# Mutating a minibinder against sporulation protein YabP

The target is YabP from Eubacteriales: MVDPKITNEAKASHNLILNNRKKADMTGVTDVDNFNEDYILLHTELGYMEIRGSSLRIVKLDVENKKLSVEGEIAAIIYDDKSAKKATKGFWGK

The starting binder has 65 residues: PSKEEEYYRMAERLIRIARRNSGPSKAMWRNLYELLSQLLARPDDPVVREAIEEFLEEVEEELAQ

Co-folded model of the target and the binder:
Amino acid sequence: MVDPKITNEAKASHNLILNNRKKADMTGVTDVDNFNEDYILLHTELGYMEIRGSSLRIVKLDVENKKLSVEGEIAAIIYDDKSAKKATKGFWGK
Amino acid sequence: PSKEEEYYRMAERLIRIARRNSGPSKAMWRNLYELLSQLLARPDDPVVREAIEEFLEEVEEELAQ
Repeated sequence: MVDPKITNEAKASHNLILNNRKKADMTGVTDVDNFNEDYILLHTELGYMEIRGSSLRIVKLDVENKKLSVEGEIAAIIYDDKSAKKATKGFWGK
Repeated sequence: PSKEEEYYRMAERLIRIARRNSGPSKAMWRNLYELLSQLLARPDDPVVREAIEEFLEEVEEELAQ
């Protein structure tokens, strides 16, 4: 396929590249909700995602381009389909 | 919101994460230092830069303990 749909796929809102389970490079990251050596919780344009592992560090944070990179021992990457709705509806819009 | 305000809001978010954790590790404080330093390198607005520098001073104090 030599003619990708530039209008739609050029506007992809979140991408993840995982290398050897030691580095995750991401786009479409809009906020950092929590982080420590074992757990990183990010808000992305597709909703919340979490990274679980050990010795985790955020090594690059590019706010302007919505990019974020994590290094460490990555055990799991989990997306929460309902987290964006839950965050915005925090009981009475707080 | 301007891009300068986005740098401040991210820096504030990161420091709030550290403040709310019960007993953040030295490794977490070091990582926060690295991130705030990256954020400080981007904005040109001296008000925004000064605010981020104040967050860095807090992190330096935590690392000295």

The site spans two stretches of the target, Thr30 to Glu37 and Arg57 to Glu64, both mostly strand. Hydrophobic Val32, Phe35, Ile58, Leu61 and Val63 lie among acidic residues there, and the binder covers them with its first two helices. All structures and binding outcomes here are computed, not measured.

## Step 1

Swap in Glu6 to Arg, Leu14 to Gln and Arg20 to His, and the binder is predicted to end up far weaker. Leu14, in helix 1, rests against target Val32 and Phe35. Glutamine gives up Val32 and hydrogen-bonds to the target's Asp33 backbone, while Arg6 reaches the Thr30 backbone. These bonds probably cannot repay the lost hydrophobic packing.

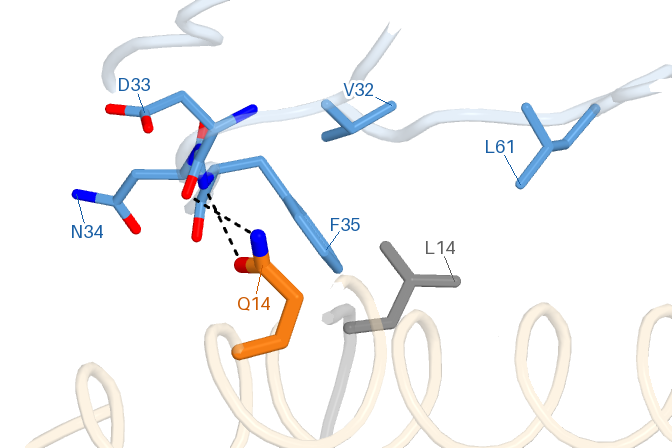
Leu14 to Gln, with the old side chain gray, the new one orange, and target residues including Val32, Asp33 and Phe35 blue. These views use one predicted model apiece and draw its polar contacts as dashes; only those that persist from model to model count as bonds in the text.

## Step 2

When Arg13 to Val, Leu32 to Met and Arg42 to Leu are introduced, the modelled complex is much weaker. Arg13 loses its salt bridges to target Asp31 and Asp33, and Arg42 those to target Asp62 and Glu64. Met32 gains target Phe35, but that apparently does not offset removing positive charge beside an acidic surface.

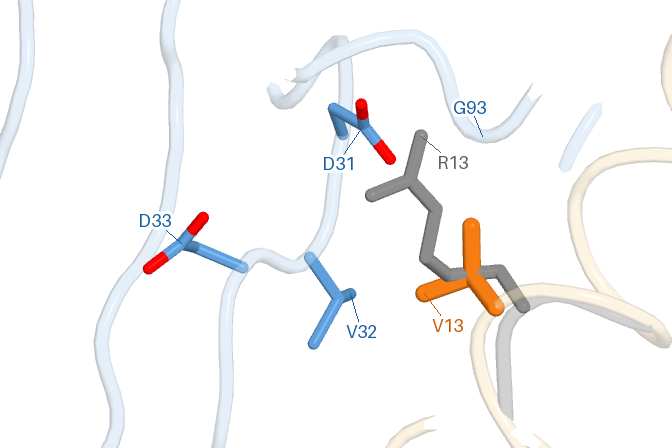
Arg13 to Val beside target Asp31, Val32 and Asp33.

## Step 3

Introducing Tyr7 to Phe, Asn31 to Lys and Gln38 to Ile sharply lowers predicted affinity. Tyr7 normally hydrogen-bonds to target Glu64, while in helix 2, Asn31 bonds to the target backbone at Ile58, and Gln38 at Val59 and Leu61. The variant cannot be placed reliably, so blaming the missing hydroxyl and amides is only an inference.

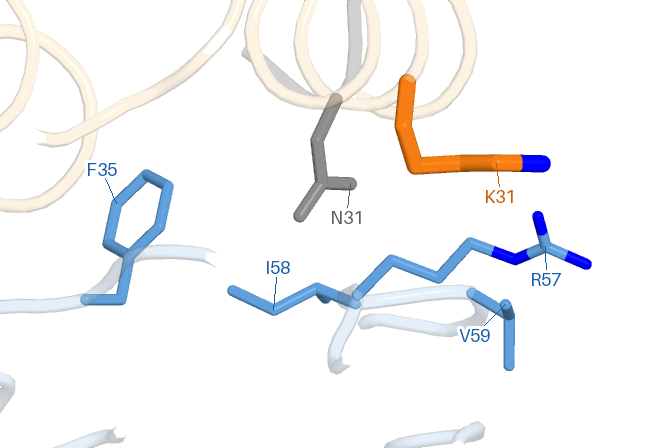
Asn31 to Lys near target Phe35, Arg57 and Ile58.

## Step 4

The computed affinity of the variant with Arg13 to Lys, Met28 to Leu and Arg42 to Lys comes out ahead, making it the running best. Lys13 preserves the bridges to target Asp31 and Asp33. Leu28, in helix 2, keeps target Phe35 and adds Asn36, and the binder's loop residue Asn21 now hydrogen-bonds to target Asn34 and the Phe35 backbone. A snugger fit here may outweigh the salt bridges lost at position 42, though no mutation is tested alone.

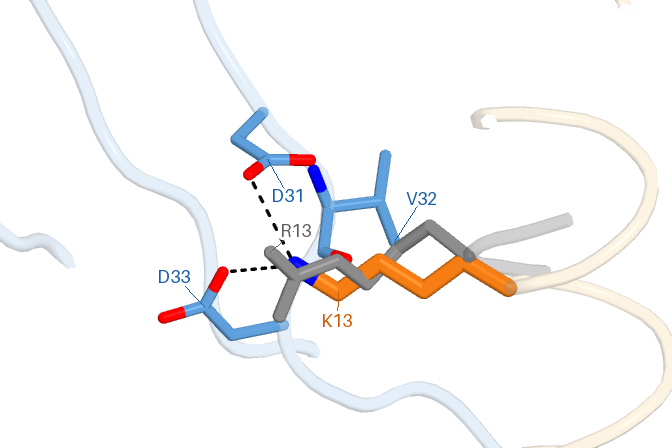
Arg13 to Lys beside target Asp31, Val32 and Asp33.

## Step 5

The predicted effect of Met10 to Ala, Leu28 to Asp and Leu39 to Gln on binding is strongly negative. Met10 covers target Leu61 and Val63, whereas alanine meets target Trp92 instead. Gln39 only grazes the Leu61 that leucine lay against, and Asp28 puts a charge beside target Phe35. All three plausibly leave hydrophobic surface poorly matched.

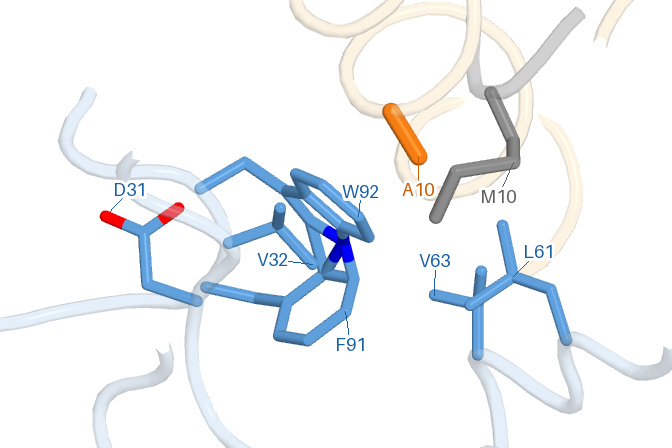
Met10 to Ala with target Leu61, Val63 and Trp92.

## Step 6

After Lys3 to Arg, Asn31 to Lys and Gln38 to Lys, the expected affinity is far lower. No dependable binding mode emerges. Arginine could in principle keep Lys3's bridge to target Glu64, so suspicion falls on the new lysines: unlike amides, they cannot both donate and accept hydrogen bonds along the target backbone.

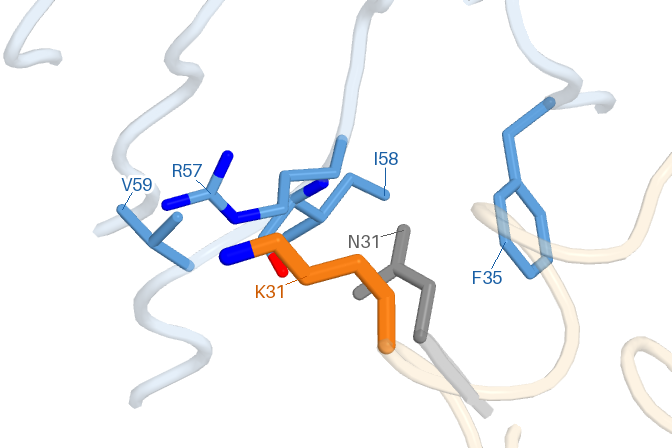
Asn31 to Lys, overlaid on the earlier design's pose, near target Phe35, Arg57 and Ile58.

## Step 7

Swap in Leu14 to His, Ile17 to Thr and Asn31 to Ser, and predicted binding ends up much weaker. In the running best, Ile17 lies along target Val32 through Phe35, one helical turn from Leu14. Making both more polar probably spoils that patch, although the variant's placement is too uncertain to read contacts from.

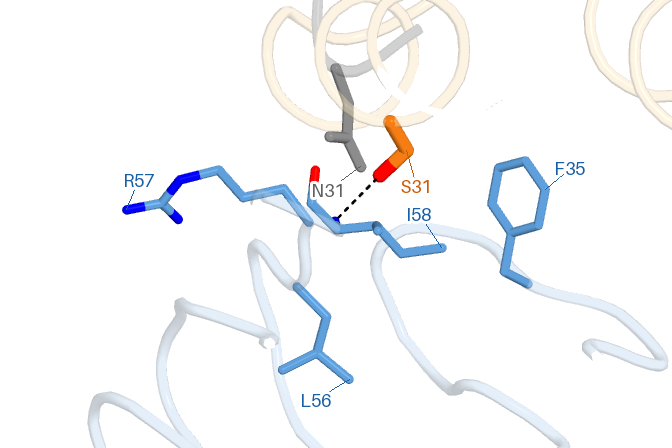
Asn31 to Ser near target Phe35, Arg57 and Ile58.

## Step 8

When Tyr7 to Trp, Arg9 to Trp and Lys13 to Arg are introduced, the modelled complex is about as tight as before, so none is kept. Trp7 retains tyrosine's contact with target Val63 and hydrogen bond to Glu64, as suits another aromatic donor. Trp9 finds no lasting partner. Arg13 bridges to target Asp31 but not Asp33, while the binder's Lys42 picks up target Glu64.

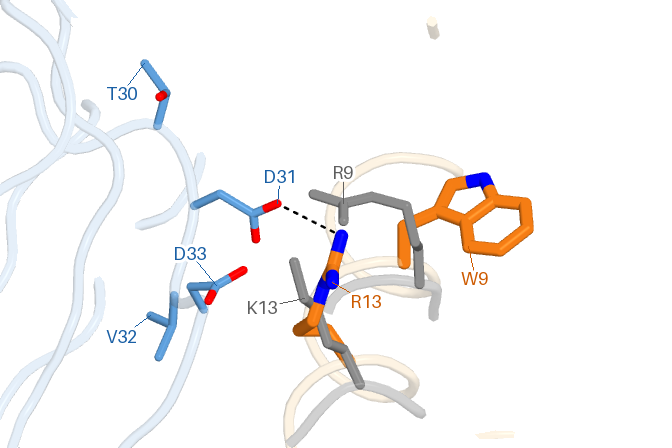
Lys13 to Arg and Arg9 to Trp beside target Thr30 through Asp33.

## Step 9

Introducing Met10 to Gln, Leu14 to Tyr and Leu39 to Phe greatly lowers computed affinity. Gln10 leaves target Leu61 and Val63 to hydrogen-bond with Asp31. Both new rings touch target Leu61, yet Tyr7 loses its bond to target Glu64 and Lys13 its bridge to target Asp33. The added bulk may be nudging the helices out of place.

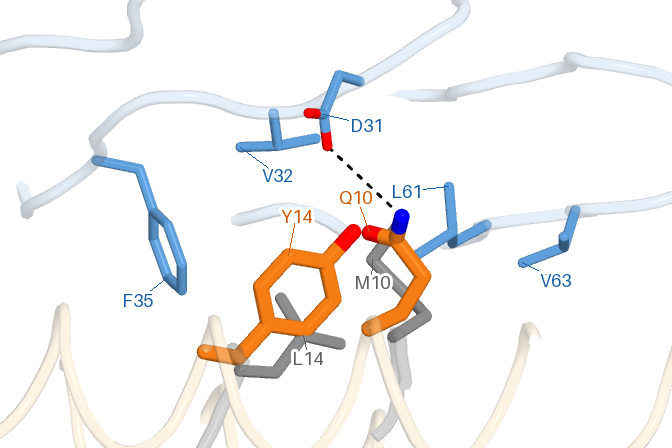
Leu14 to Tyr and Met10 to Gln among target Asp31, Phe35, Leu61 and Val63.

## Step 10

Set against the running best, the variant with Leu14 to Glu, Ala27 to Asp and Leu39 to Met comes out far behind in predicted affinity. It has no trustworthy docked arrangement. In the old one, Glu14 would bury a charge against target Val32 and Phe35, and Asp27 would face target Glu37, both likely penalties.

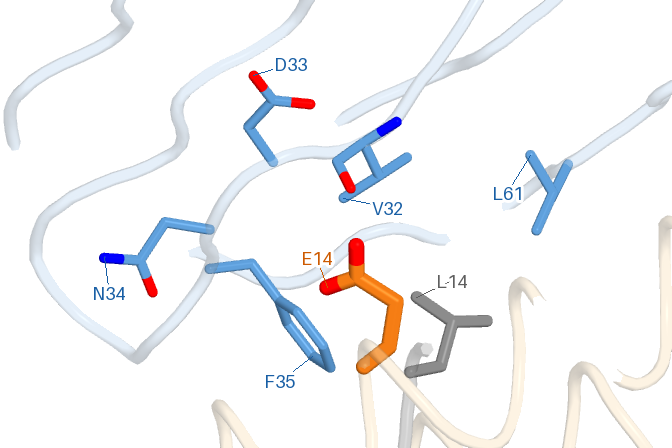
Leu14 to Glu, overlaid on the earlier design's pose, near target Val32, Phe35 and Leu61.

## Step 11

The modelled effect of Arg20 to Gly, Asn21 to Gln and Leu39 to Ile on binding is roughly neutral, and the running best stands. Arg20 only brushes the target, so glycine has little contact to lose. Gln21 keeps the bond to the target's Phe35 backbone but drops Asn34, and Ile39 covers target Leu61 as leucine does.

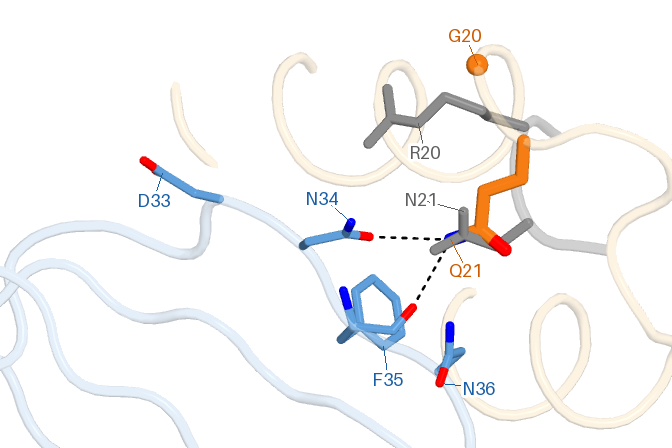
Asn21 to Gln and Arg20 to Gly beside target Asp33 through Asn36.

## Step 12

After Arg9 to Asn, Leu14 to Phe and Leu28 to Gln, predicted affinity is much lower. Phe14 keeps target Val32 and Phe35 and adds Leu61. Gln28 trades packing against target Phe35 for hydrogen bonds to its backbone and to Glu37. The contacts do not clearly explain so large a drop; crowding or poorer hydrophobic cover may contribute.

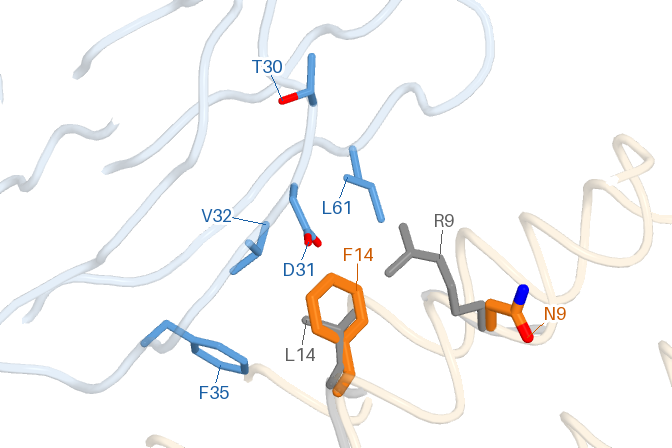
Leu14 to Phe and Arg9 to Asn with target Asp31, Val32, Phe35 and Leu61.

## Step 13

Swap in Leu28 to Ile, Asn31 to Ser and Gln38 to His, and the expected result is a far weaker binder. Ile28 keeps leucine's partners. Ser31 still bonds to the target's Ile58 backbone but no longer leans on Phe35 and Arg57, and His38 loses the backbone bonds to target Val59 and Leu61. The two replaced amides look like the costly part.

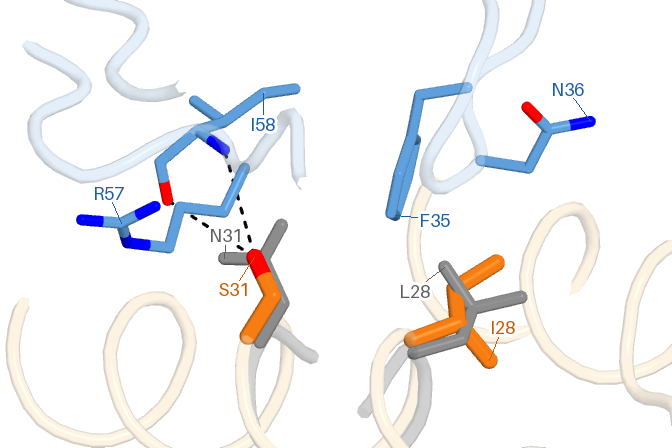
Asn31 to Ser and Leu28 to Ile with target Phe35, Asn36, Arg57 and Ile58.

## Step 14

When Ser25 to Arg, Leu28 to Phe and Asn31 to Val are introduced, the predicted complex is much weaker. Its geometry is uncertain, but valine's side chain cannot replace asparagine's bond to target Ile58, and Phe28 may be too large beside target Phe35 and Asn36.

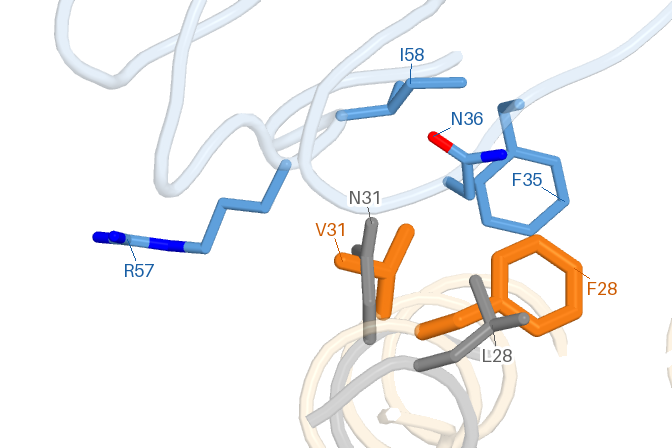
Asn31 to Val and Leu28 to Phe with target Phe35, Asn36, Arg57 and Ile58.

## Step 15

Introducing Arg20 to Glu, Leu35 to Ala and Leu39 to Ala steeply lowers modelled affinity. These helix 2 leucines cover target Phe35, Ile58 and Leu61, and alanine seems too short to stand in: Ala35 just skims target Ile58, and Ala39 loses contact. The binder's Gln38 also loses its bond to target Val59.

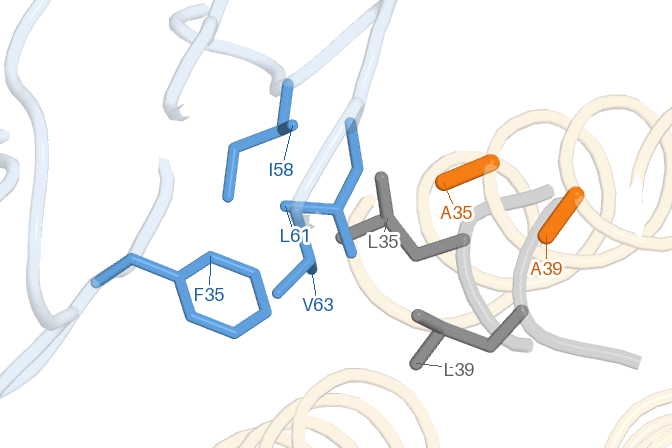
Leu35 to Ala and Leu39 to Ala facing target Phe35, Ile58 and Leu61.

## Step 16

With Ala18 to Val, Asn21 to Gln and Glu53 to Arg, computed affinity comes out ahead of the running best, and all three are carried forward. Val18, in helix 1, reaches target Phe35, which alanine does not. Gln21 keeps the bonds to target Asn34 and the Phe35 backbone and adds Asn36. Position 53, in helix 3, stays off the interface. Gln21 also appears in the neutral step 11, so Val18 may matter, but its share is not isolated.

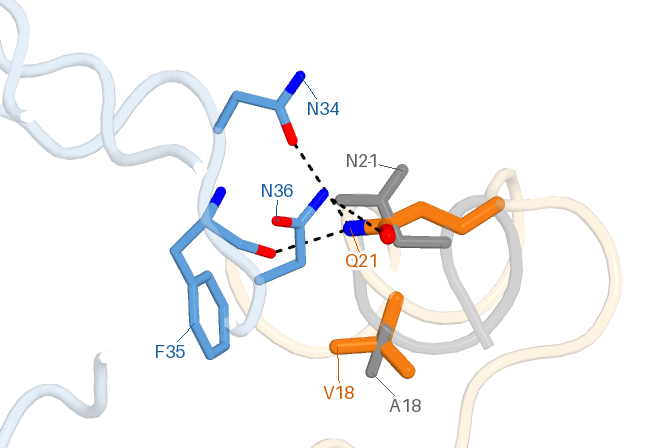
Asn21 to Gln and Ala18 to Val beside target Asn34, Phe35 and Asn36.

## Step 17

The predicted effect of Lys3 to Tyr, Lys13 to Tyr and Gln38 to Phe on binding is strongly negative. The tyrosines forfeit salt bridges to target Glu64, Asp31 and Asp33, although Tyr13 bonds to the target's Val32 backbone. Phe38 loses glutamine's backbone bonds and finds no stable contact. Rings appear to be poor substitutes for these polar anchors.

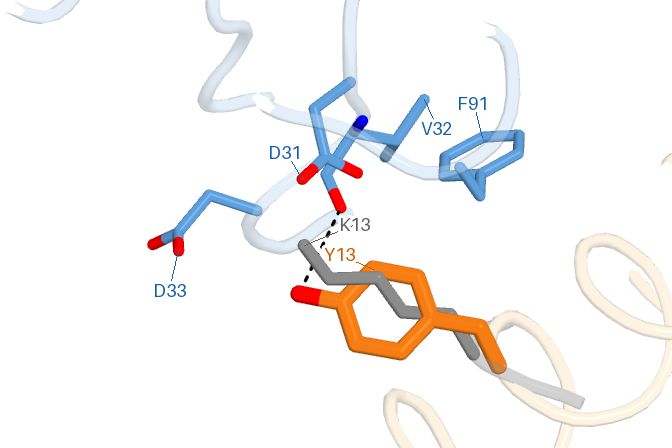
Lys13 to Tyr beside target Asp31, Val32 and Asp33.

## The overall best and what YabP wants

The best design comes from step 16 and is predicted to bind better than the start, with a confidently modelled interface. It carries Arg13 to Lys, Ala18 to Val, Asn21 to Gln, Met28 to Leu, Arg42 to Lys and Glu53 to Arg.

Its sequence is: PSKEEEYYRMAEKLIRIVRRQSGPSKALWRNLYELLSQLLAKPDDPVVREAIREFLEEVEEELAQ

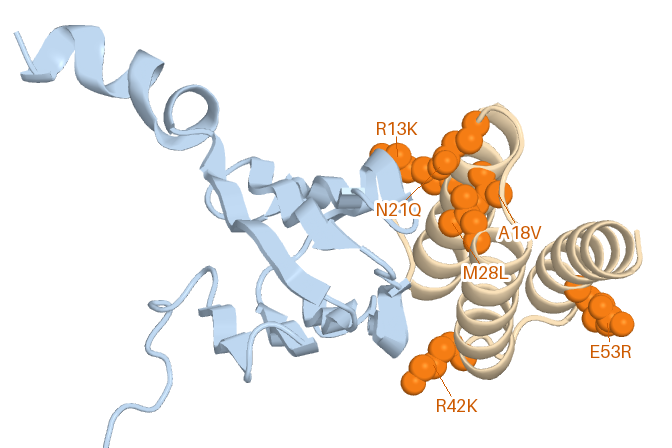
The final complex, with the target pale blue, the binder pale orange and side chains that differ from the start as orange spheres.

Because the mutations come in groups, the preferences at each position are inferred. The predictions favor medium-sized hydrophobic side chains at the center: binder Leu14, Ile17, Val18, Leu28 and Leu35 around target Phe35, and binder Met10 and Leu39 (or Ile39) over target Leu61.

Around that center, they favor amides that bond to the target backbone, namely binder Gln21, Asn31 and Gln38. For the target's acidic rim, they favor positive charges at binder positions 3 and 13 and an aromatic hydrogen-bond donor at 7.

They argue against polar or aromatic replacements for binder Leu14, shrinking the helix 2 leucines to alanine, placing acids near target Phe35 or Glu37, and removing the charge at binder position 13. Every variant that replaces binder Leu14, Asn31 or Gln38 is predicted to bind far more weakly.